Scientist: Which surface of the target does this nanobody cover?

Colleague: It covers a mostly helical patch, with adjoining loops and a little strand, on a Streptomyces response regulatory domain-containing protein. Our sequence may be just one domain of it.

Scientist: Here is the target: MITVLLVATDEEAVVLREHIHRNPHFRVISHTPSPRLALAQAHVLLPDVAVLDPSMNGDSDPAVLFTGLRALAPPSGVILRTTPATADFPELGDVLEEGAVHRAPRDDENSLMEALITIGRRRESCDPDR

And here is the starting nanobody: EVQLAESGGGLVEPGGSLRLSCAASGRAFRFYDFGWGRQAPGKQRELVATINIVGITNYVDSVKGRFTISRDNAKNTVYLQMNSLKPEDTAVYYCNATLLLANGRTKDSWGQGTQVTVSS

Predicted structure:
């Protein structure tokens, strides 16, 4: 079972939780709109994945949340939910280009589940013949 | 991709000190973990000090208490302060940068190395 922390408004978290729970391998264990509170919760809950939605508030730099999630033991995976807007997470453009996060566009209804499945797989040795 | 350039190596007497620097290129510096590896003649390269994305450090026992790794995200630079140097510390020292990818694999980059020689 893969645990998920949502960083989004309550309204958006209802939609995300319903979508994610269509696959019983994933469980949303908490949500908050606050990046600052999300990091504090992640230290306690140690989620397998954090989903960062553009609806989260601006009480902290998203890069601070990302670095904190990556510093957990074990590190949390990170998915960036995006809108068609060009700059949802400008502070994280470089890590996106480097492949350190998954992007899940809101307008691609399968993208979030595809990202979750990709992160949820064990990655001990990616075989070339997959 | 990050590129790494080491400096600060040289010849020093036992008990002396050196400070190595690693200049990192790229705009993603603050998101990497860094480390220093060393390779003595005829031996495999070993990581001796690491510093993660939030500044948490780890050391192998042979250097603990003598070496200090640090990072300066504003200057895109990683340091290794080496004190109480011993002849056994003689090696080429390499800067390492590691990025955890979204799929759980890591991407490692290594510098060209800087020679440290501890000799009477």
């Amino acid at each position: 079972m893969i645990t998920v922390l949502l960083v989004a408004t309550d309204e958006e978290a209802v939609v995300l939780r319903e979508h994610i729970h269509r696959n019983p391998h994933f469980r949303v264990i908490s949500h908050t709109p606050s990046p600052r509170l999300a990091l504090a919760q992640a230290h306690v809950l140690l989620p397998d994945v954090a989903v960062l939605d553009p609806s989260m508030n601006g009480d902290s730099d998203p890069a601070v949340l990302f670095t904190g999630l990556r510093a957990l033991a074990p590190p949390s995976g990170v998915i960036l939910r995006t809108t068609p807007a060009t700059a949802d997470f400008p502070e994280l453009g470089d890590v996106l280009e480097e492949g350190a996060v998954h992007r899940a566009p809101r307008d691609d209804e399968n993208s979030l589940m595809e990202a979750l499945i990709t992160i949820g797989r064990r990655r001990e040795s990616c075989d070339p013949d997959r | 991709e990050v590129q790494l350039a080491e400096s600060g190596g040289g010849l020093v007497e036992p008990g002396g000190s050196l400070r190595l620097s690693c200049a990192a290129s790229g705009r993603a510096f603050r998101f990497y973990d860094f480390g220093w590896g060393r390779q003595a003649p005829g031996k495999q390269r070993e990581l001796v000090a690491t510093i993660n994305i939030v500044g948490i450090t780890n050391y192998v026992d042979s250097v603990k208490g003598r070496f200090t790794i640090s990072r300066d995200n504003a200057k895109n630079t990683v340091y290794l302060q080496m004190n109480s140097l011993k002849p056994e510390d003689t090696a080429v020292y390499y800067c390492n940068a590691t990025l955890l990818l979204a799929n759980g694999r890591t991407k490692d980059s290594w510098g060209q190395g800087t020679q440290v020689t501890v000799s009477s």

How do they meet?

Colleague: Every structure here, and every gain, loss or tie, is computed rather than measured. Numbering is sequential along each chain, not an antibody scheme. In the binder's CDR1 loop, Phe31 lies in a largely hydrophobic patch, while Arg27, Arg30 and Tyr32 meet an acidic stretch. CDR2 rests on target Thr67 and Ala71, and CDR3 reaches target Arg70, Pro75 and the segment from Glu98 to His102.

Scientist: We'll call the best design so far the parent sequence. What does the first trial, Arg27Tyr+Ala102Phe, do?

Colleague: Computed binding goes down. Binder Arg27 forms a salt bridge with target Asp94, and binder Ala102 pairs backbone to backbone with target Gly99. Lost charge or added bulk could be responsible, but the variant has no reliable pose to inspect.

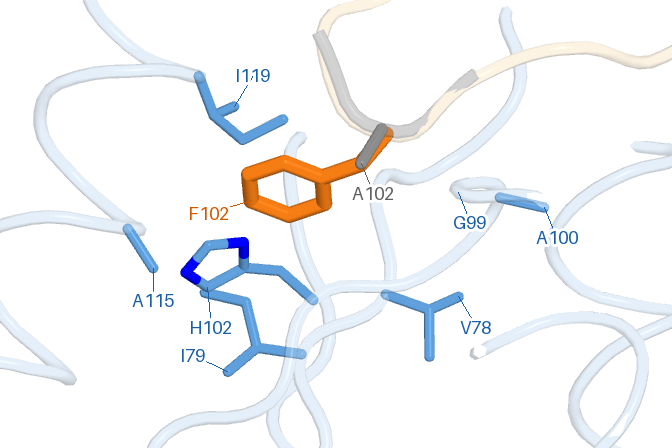
Ala102Phe, old side chain gray and new orange, with target residues including Gly99, Ala100 and His102 in blue. Dashes in these pictures mark polar contacts in a single prediction; the discussion ignores those that don't recur across predictions.

Scientist: What about Phe31Leu?

Colleague: It is far less likely to bind, by the model. The binder's phenylalanine nestles against target Ala63, Phe66, Thr67, Leu92 and Val95. The variant cannot be placed confidently, but leucine, though also hydrophobic, probably covers too little of that patch.

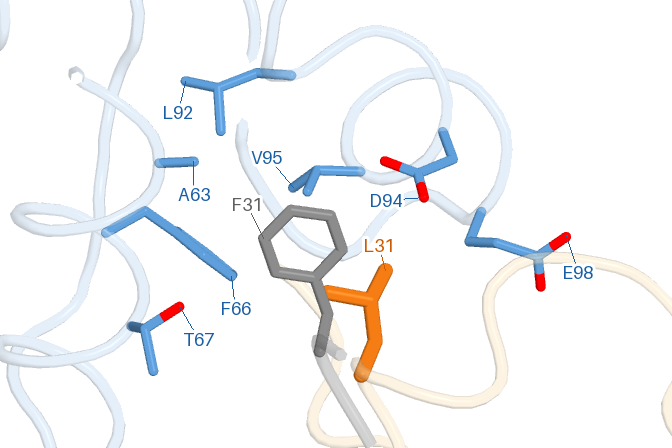
Phe31Leu with target Ala63, Phe66, Thr67, Leu92 and Val95.

Scientist: And Ile56Arg+Thr106Pro?

Colleague: This is expected to be a stronger binder, and it becomes the parent sequence. Neither original residue keeps steady contact with the target. Now binder Arg56 grazes target Ala71, Pro106 still makes no lasting contact, and binder Val54 loses target Thr67. These contacts don't explain the gain, and neither substitution can take sole credit.

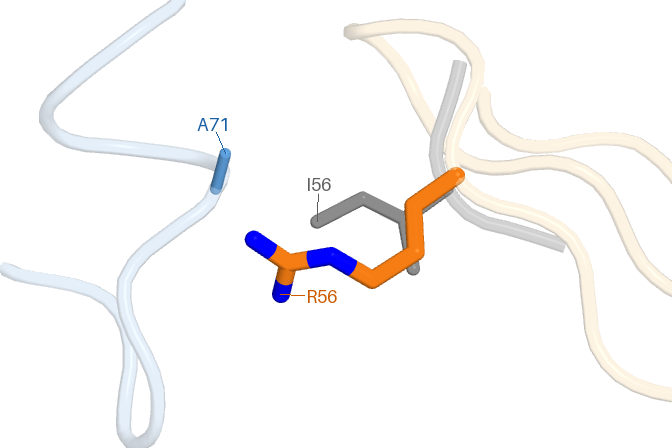
Ile56Arg with target Ala71.

Scientist: How does Thr98Pro+Ala102Phe fare?

Colleague: Computed binding is about level, so the parent sequence stays. Binder Thr98 only brushes target Arg70, while binder Ala102 touches target Gly99, Val101 and His102; neither replacement holds a steady contact. The pose shifts, with CDR3 losing further contacts and CDR1 gaining target Val95, Glu98 and Ala100 as partners for Ala28, Arg27 and Tyr32, respectively. Those changes may offset each other.

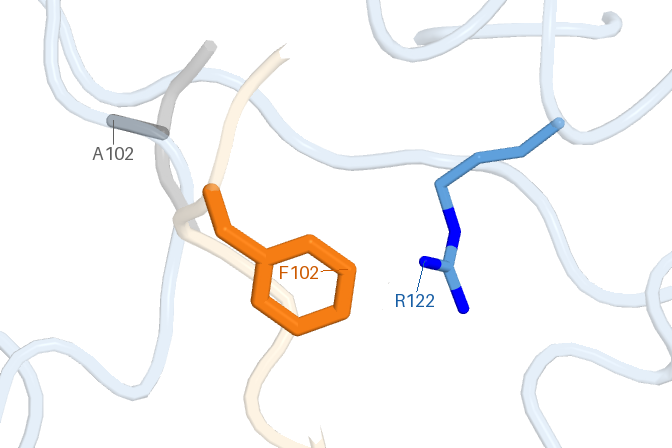
Ala102Phe with target Arg122, the old binder laid onto the new pose.

Scientist: What happens with Arg30Tyr?

Colleague: Computed binding goes down sharply. Binder Arg30 hydrogen-bonds to the backbone of target Glu91, and no dependable pose emerges with tyrosine. A stiff ring may be unable to reproduce the reach and bonding geometry of arginine.

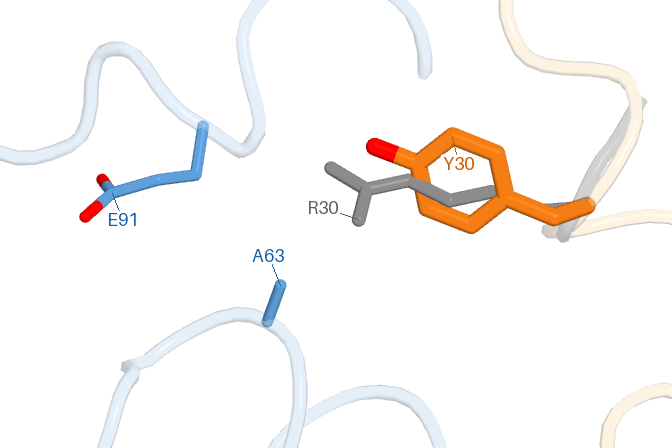
Arg30Tyr with target Ala63 and Glu91.

Scientist: And Arg30Ile+Ile53Leu?

Colleague: By the model, that is much less likely to bind. Isoleucine's side chain cannot make the hydrogen bond to target Glu91. Binder Ile53 lies against target Thr67, Arg70 and Ala71, but the variant's placement is uncertain, and this trial cannot separate the substitutions.

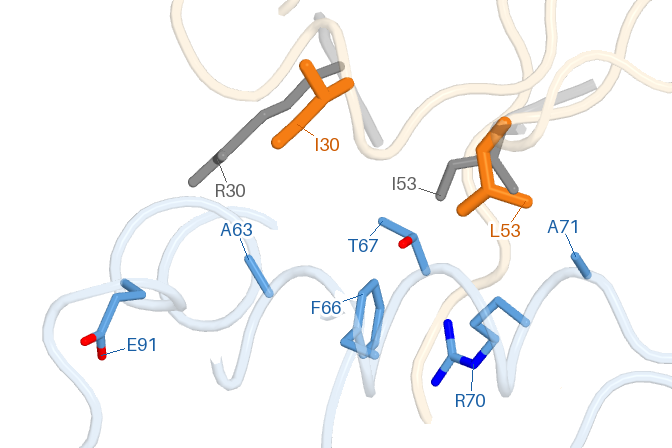
Arg30Ile+Ile53Leu with target Thr67, Arg70, Ala71 and Glu91.

Scientist: What does Arg105Glu do?

Colleague: It is about as likely to bind, by the model, and isn't kept. Binder Arg105 sits near the likewise positive target Arg122, and glutamate turns that into a salt bridge. Meanwhile, binder Arg27 loses a salt bridge to target Glu97, which may cancel the benefit.

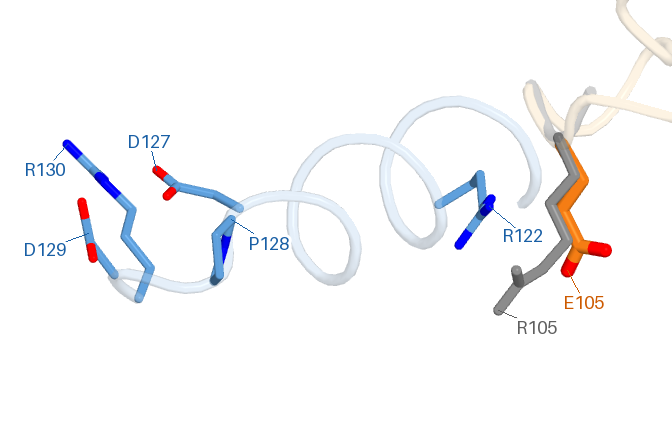
Arg105Glu with target Arg122 and Asp127 through Arg130.

Scientist: What about Ile53Leu alone?

Colleague: Computed binding goes up, and Leu53 joins the parent sequence. It touches the same target residues as isoleucine: Thr67, Arg70 and Ala71. Branching farther from the backbone may fit this helix better. This also points to Arg30Ile as the harmful half of the earlier pair.

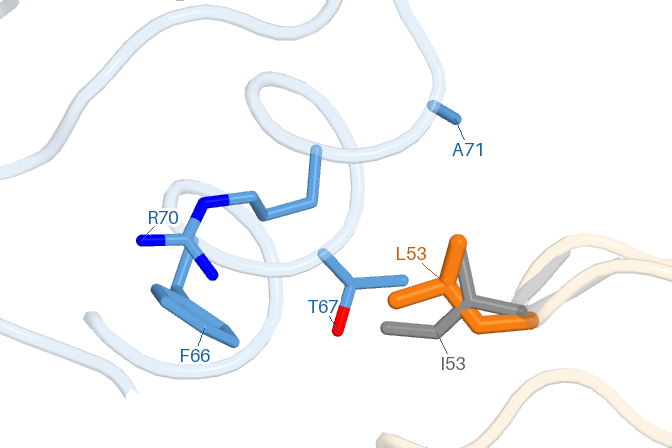
Ile53Leu with target Phe66, Thr67, Arg70 and Ala71.

Scientist: How does Arg27Asn+Ala102His compare?

Colleague: A weaker binder is expected. Binder Asn27 still touches target Asp94. The new histidine keeps the backbone bond to target Gly99 and contact with target Val101 and His102, but leans on Gly99 instead of Ala100. With contacts so similar, removing positive charge beside an acidic surface is a plausible cause, though the histidine could contribute.

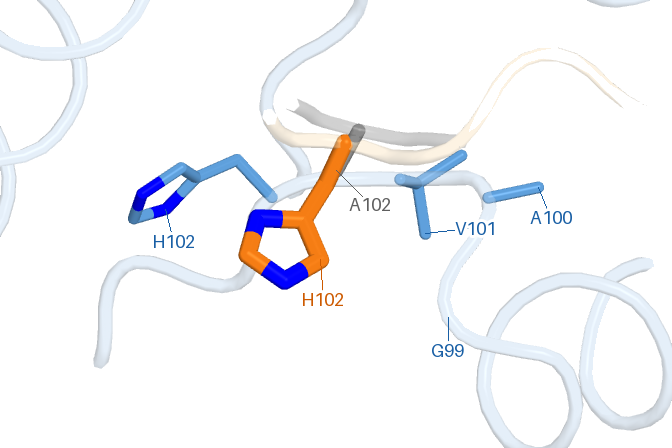
Ala102His with target Gly99, Ala100, Val101 and His102.

Scientist: And Val54Trp+Arg105Tyr?

Colleague: Computed binding drops a long way. Binder Val54 touches only target Ala71, whereas tryptophan also spreads over Leu39, Val64, Thr67 and Gly68. Binder Tyr105 rests on target Arg122, whose hydrogen bond moves from the backbone of binder Asn103 to that of Gly104. The broader contact doesn't explain the loss, but it shows that touching more surface need not help.

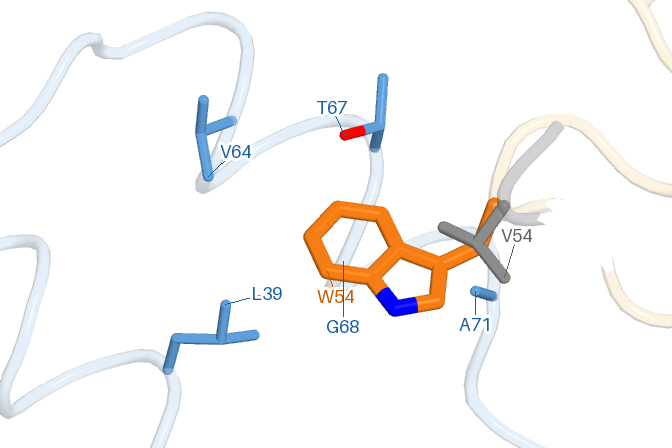
Val54Trp with target Leu39, Val64, Thr67, Gly68 and Ala71.

Scientist: What does Val54Tyr do by itself?

Colleague: It is expected to be a much weaker binder. Valine sits against target Ala71, and the tyrosine variant has no trustworthy pose. Together with the tryptophan trial, this suggests that a large aromatic ring is poorly suited to binder position 54.

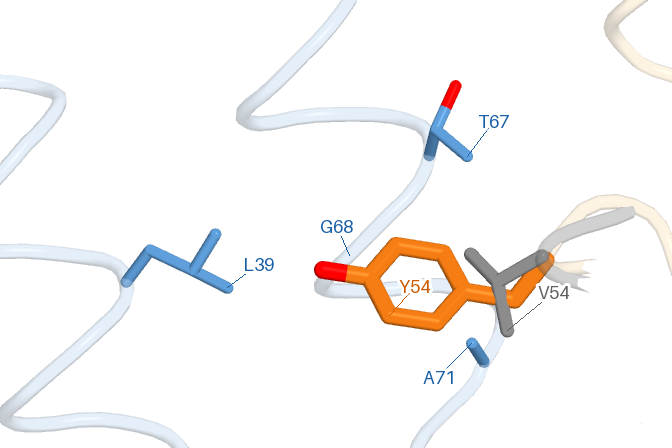
Val54Tyr with target Leu39, Thr67, Gly68 and Ala71.

Scientist: And Tyr32Phe?

Colleague: Computed binding hardly moves, and the parent sequence keeps tyrosine. Without the hydroxyl, the hydrogen bond to target Glu98 gives way to a glancing touch, and binder Ala102 loses target Ala100. That hydrogen bond seems to add little, perhaps because water can satisfy the glutamate equally well.

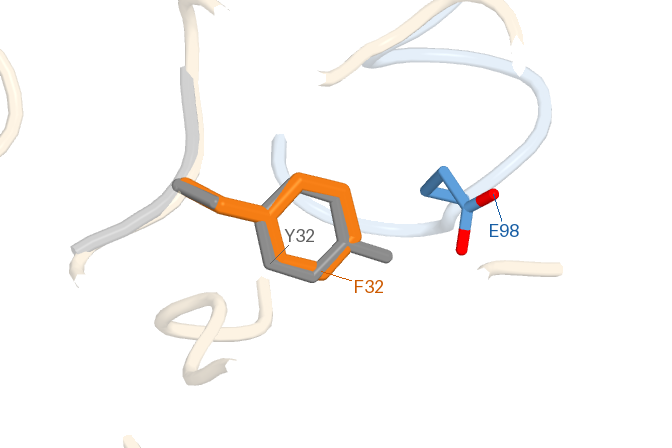
Tyr32Phe with target Glu98.

Scientist: What comes of Asn103Phe?

Colleague: The model makes it less likely to bind. Binder Asn103 has a backbone hydrogen bond to target Arg122; phenylalanine instead lies against target His102, Thr118 and Arg122. A hydrophobic ring among these polar residues may be a poor exchange.

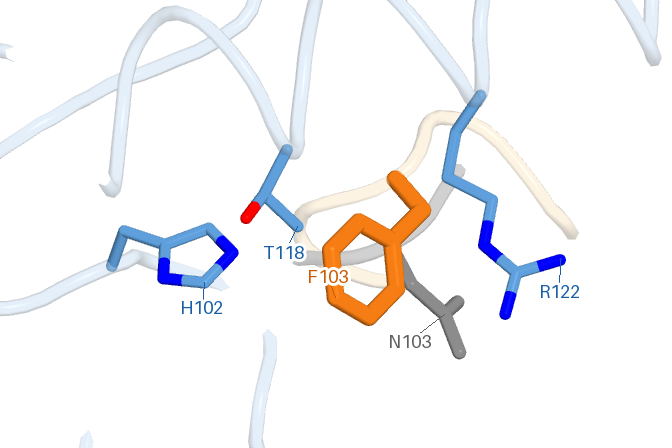
Asn103Phe with target His102, Thr118 and Arg122.

Scientist: How about Tyr32Arg+Asn103Glu?

Colleague: That is more likely to bind, by the model, and both substitutions enter the parent sequence. Binder Arg32 replaces the hydrogen bond to target Glu98 with a salt bridge. Binder Glu103 rests against target Arg122, without the earlier backbone bond. Each puts a charge near its opposite, so this trial alone can't say which matters.

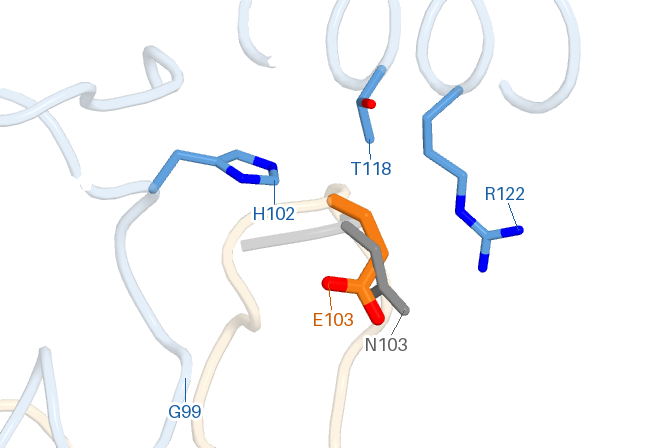
Asn103Glu with target Gly99, His102, Thr118 and Arg122.

Scientist: What happens with Ala102Gly+Arg105Glu?

Colleague: Computed binding goes down steeply. Binder Gly102 trades alanine's packing and its backbone pairing with target Gly99 for a backbone bond to target His102, while binder Glu105 only skims target Arg122. The pose shifts, breaking the hydrogen bonds from binder Glu1 and Arg30 to target Glu98 and Glu91, and parting binder Leu53 from target Ala71. Since Arg105Glu is neutral in an earlier parent sequence, I suspect that glycine loosens the loop.

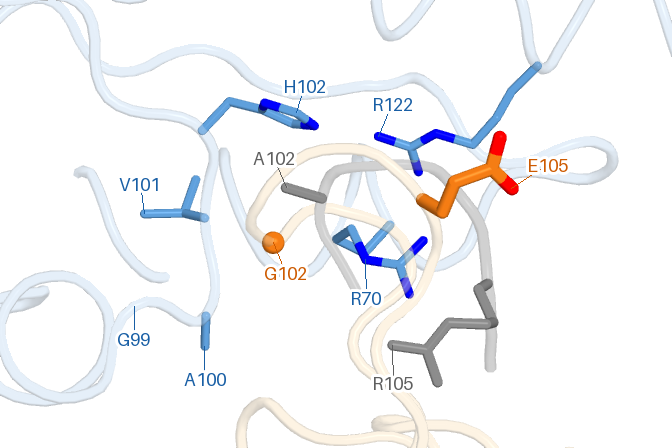
Ala102Gly+Arg105Glu with target Arg70, Gly99 through His102, and Arg122.

Scientist: And Arg30Gln+Arg32Gly?

Colleague: A far weaker binder is expected. The pair removes the arginines that hold the target's Glu91 backbone and Glu98 side chain, and no convincing pose remains. Losing positive charge along this acidic stretch probably hurts, though each substitution's share is unknown.

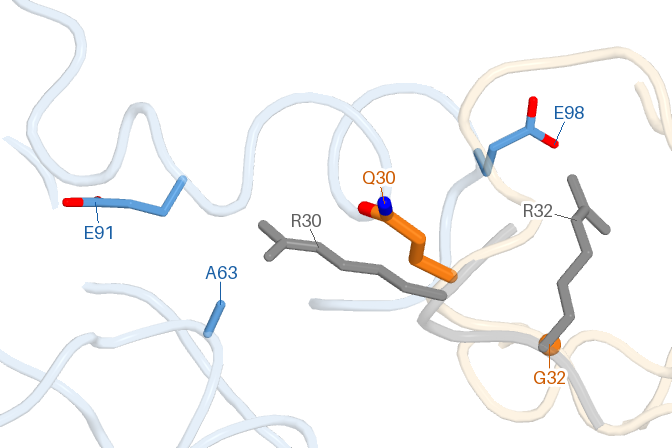
Arg30Gln+Arg32Gly with target Ala63, Glu91 and Glu98, the variant laid onto the earlier design's pose.

Scientist: What about Arg27Tyr+Phe31Leu?

Colleague: By the model, it is far less likely to bind. Binder Tyr27 touches target Asp94 and makes a backbone hydrogen bond to it, but arginine's salt bridges to target Asp94 and Glu97 are gone. Binder Leu31 keeps target Phe66 and Leu92 but misses Ala63 and Val95, consistent with leucine being too small. Binder Arg30 also loses its hydrogen bond, and new CDR3 contacts with target Val95 and Gly99 apparently don't compensate.

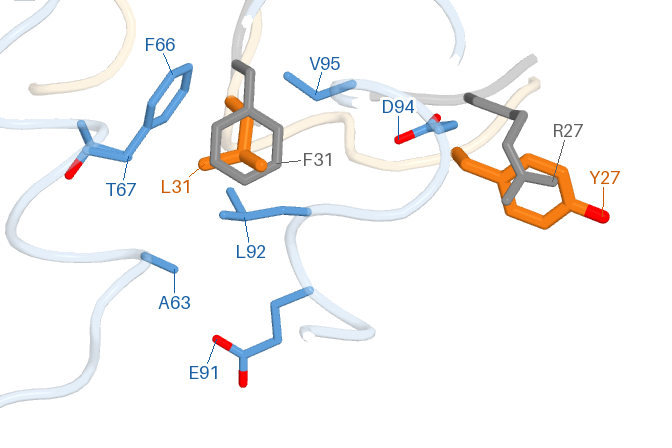
Arg27Tyr+Phe31Leu with target Ala63, Phe66, Leu92, Asp94 and Val95.

Scientist: And Glu103Asn?

Colleague: Computed binding is essentially unchanged, so Glu103 stays. Asparagine restores the backbone hydrogen bond to target Arg122 in place of glutamate's packing, and binder Ala102 gains one to target His102. Because undoing this half of Tyr32Arg+Asn103Glu costs little, Tyr32Arg probably accounts for that pair's gain.

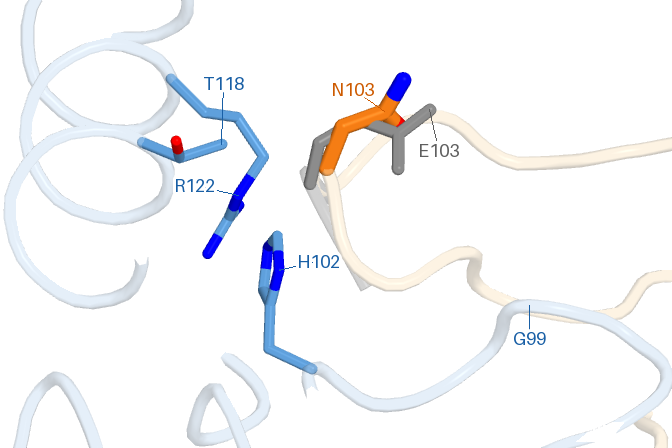
Glu103Asn with target Gly99, His102, Thr118 and Arg122.

Scientist: Which design is best overall?

Colleague: The one carrying Tyr32Arg+Ile53Leu+Ile56Arg+Asn103Glu+Thr106Pro. It is expected to be a far stronger binder than the start, and its interface is predicted with confidence.

Its sequence is: EVQLAESGGGLVEPGGSLRLSCAASGRAFRFRDFGWGRQAPGKQRELVATINLVGRTNYVDSVKGRFTISRDNAKNTVYLQMNSLKPEDTAVYYCNATLLLAEGRPKDSWGQGTQVTVSS

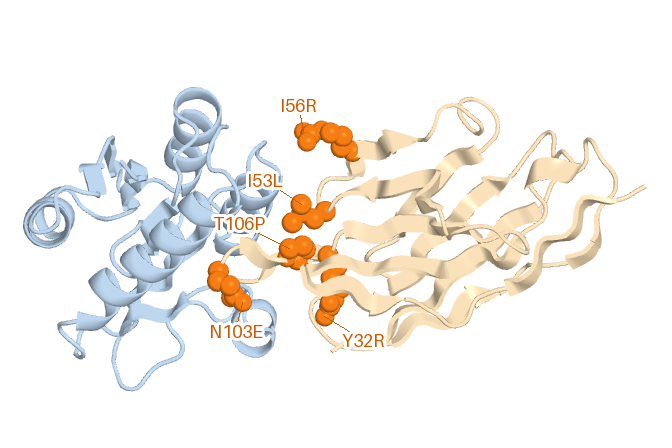
The whole final complex, target pale blue and binder pale orange, with side chains that differ from the start as orange spheres.

Scientist: So what does this target want from a binder?

Colleague: In CDR1, the predictions favor phenylalanine at 31 for the hydrophobic patch around target Phe66 and Leu92, flanked by arginines. Binder Arg30 holds the backbone of target Glu91, and binder Arg32 pairs with target Glu98. Binder Arg27 suits target Asp94 and Glu97, though it is never changed alone.

In CDR2, they favor leucine at 53 and compact valine at 54, against the helix bearing target Ala71. Binder Arg56, which bonds to the backbone of that alanine in the final model, is supported only together with Pro106.

In CDR3, the favored design keeps Leu99 on target Glu98 and Ala100, Leu100 on target Arg70 and Pro75, and Ala102 paired with target Gly99. Binder position 103 accepts asparagine or glutamate, and placing negative charge near target Arg122 brings no clear gain.

The predictions argue against shrinking binder Phe31 to leucine, removing the CDR1 arginines, putting aromatic rings at 54 or 103 and, less certainly, using glycine at 102.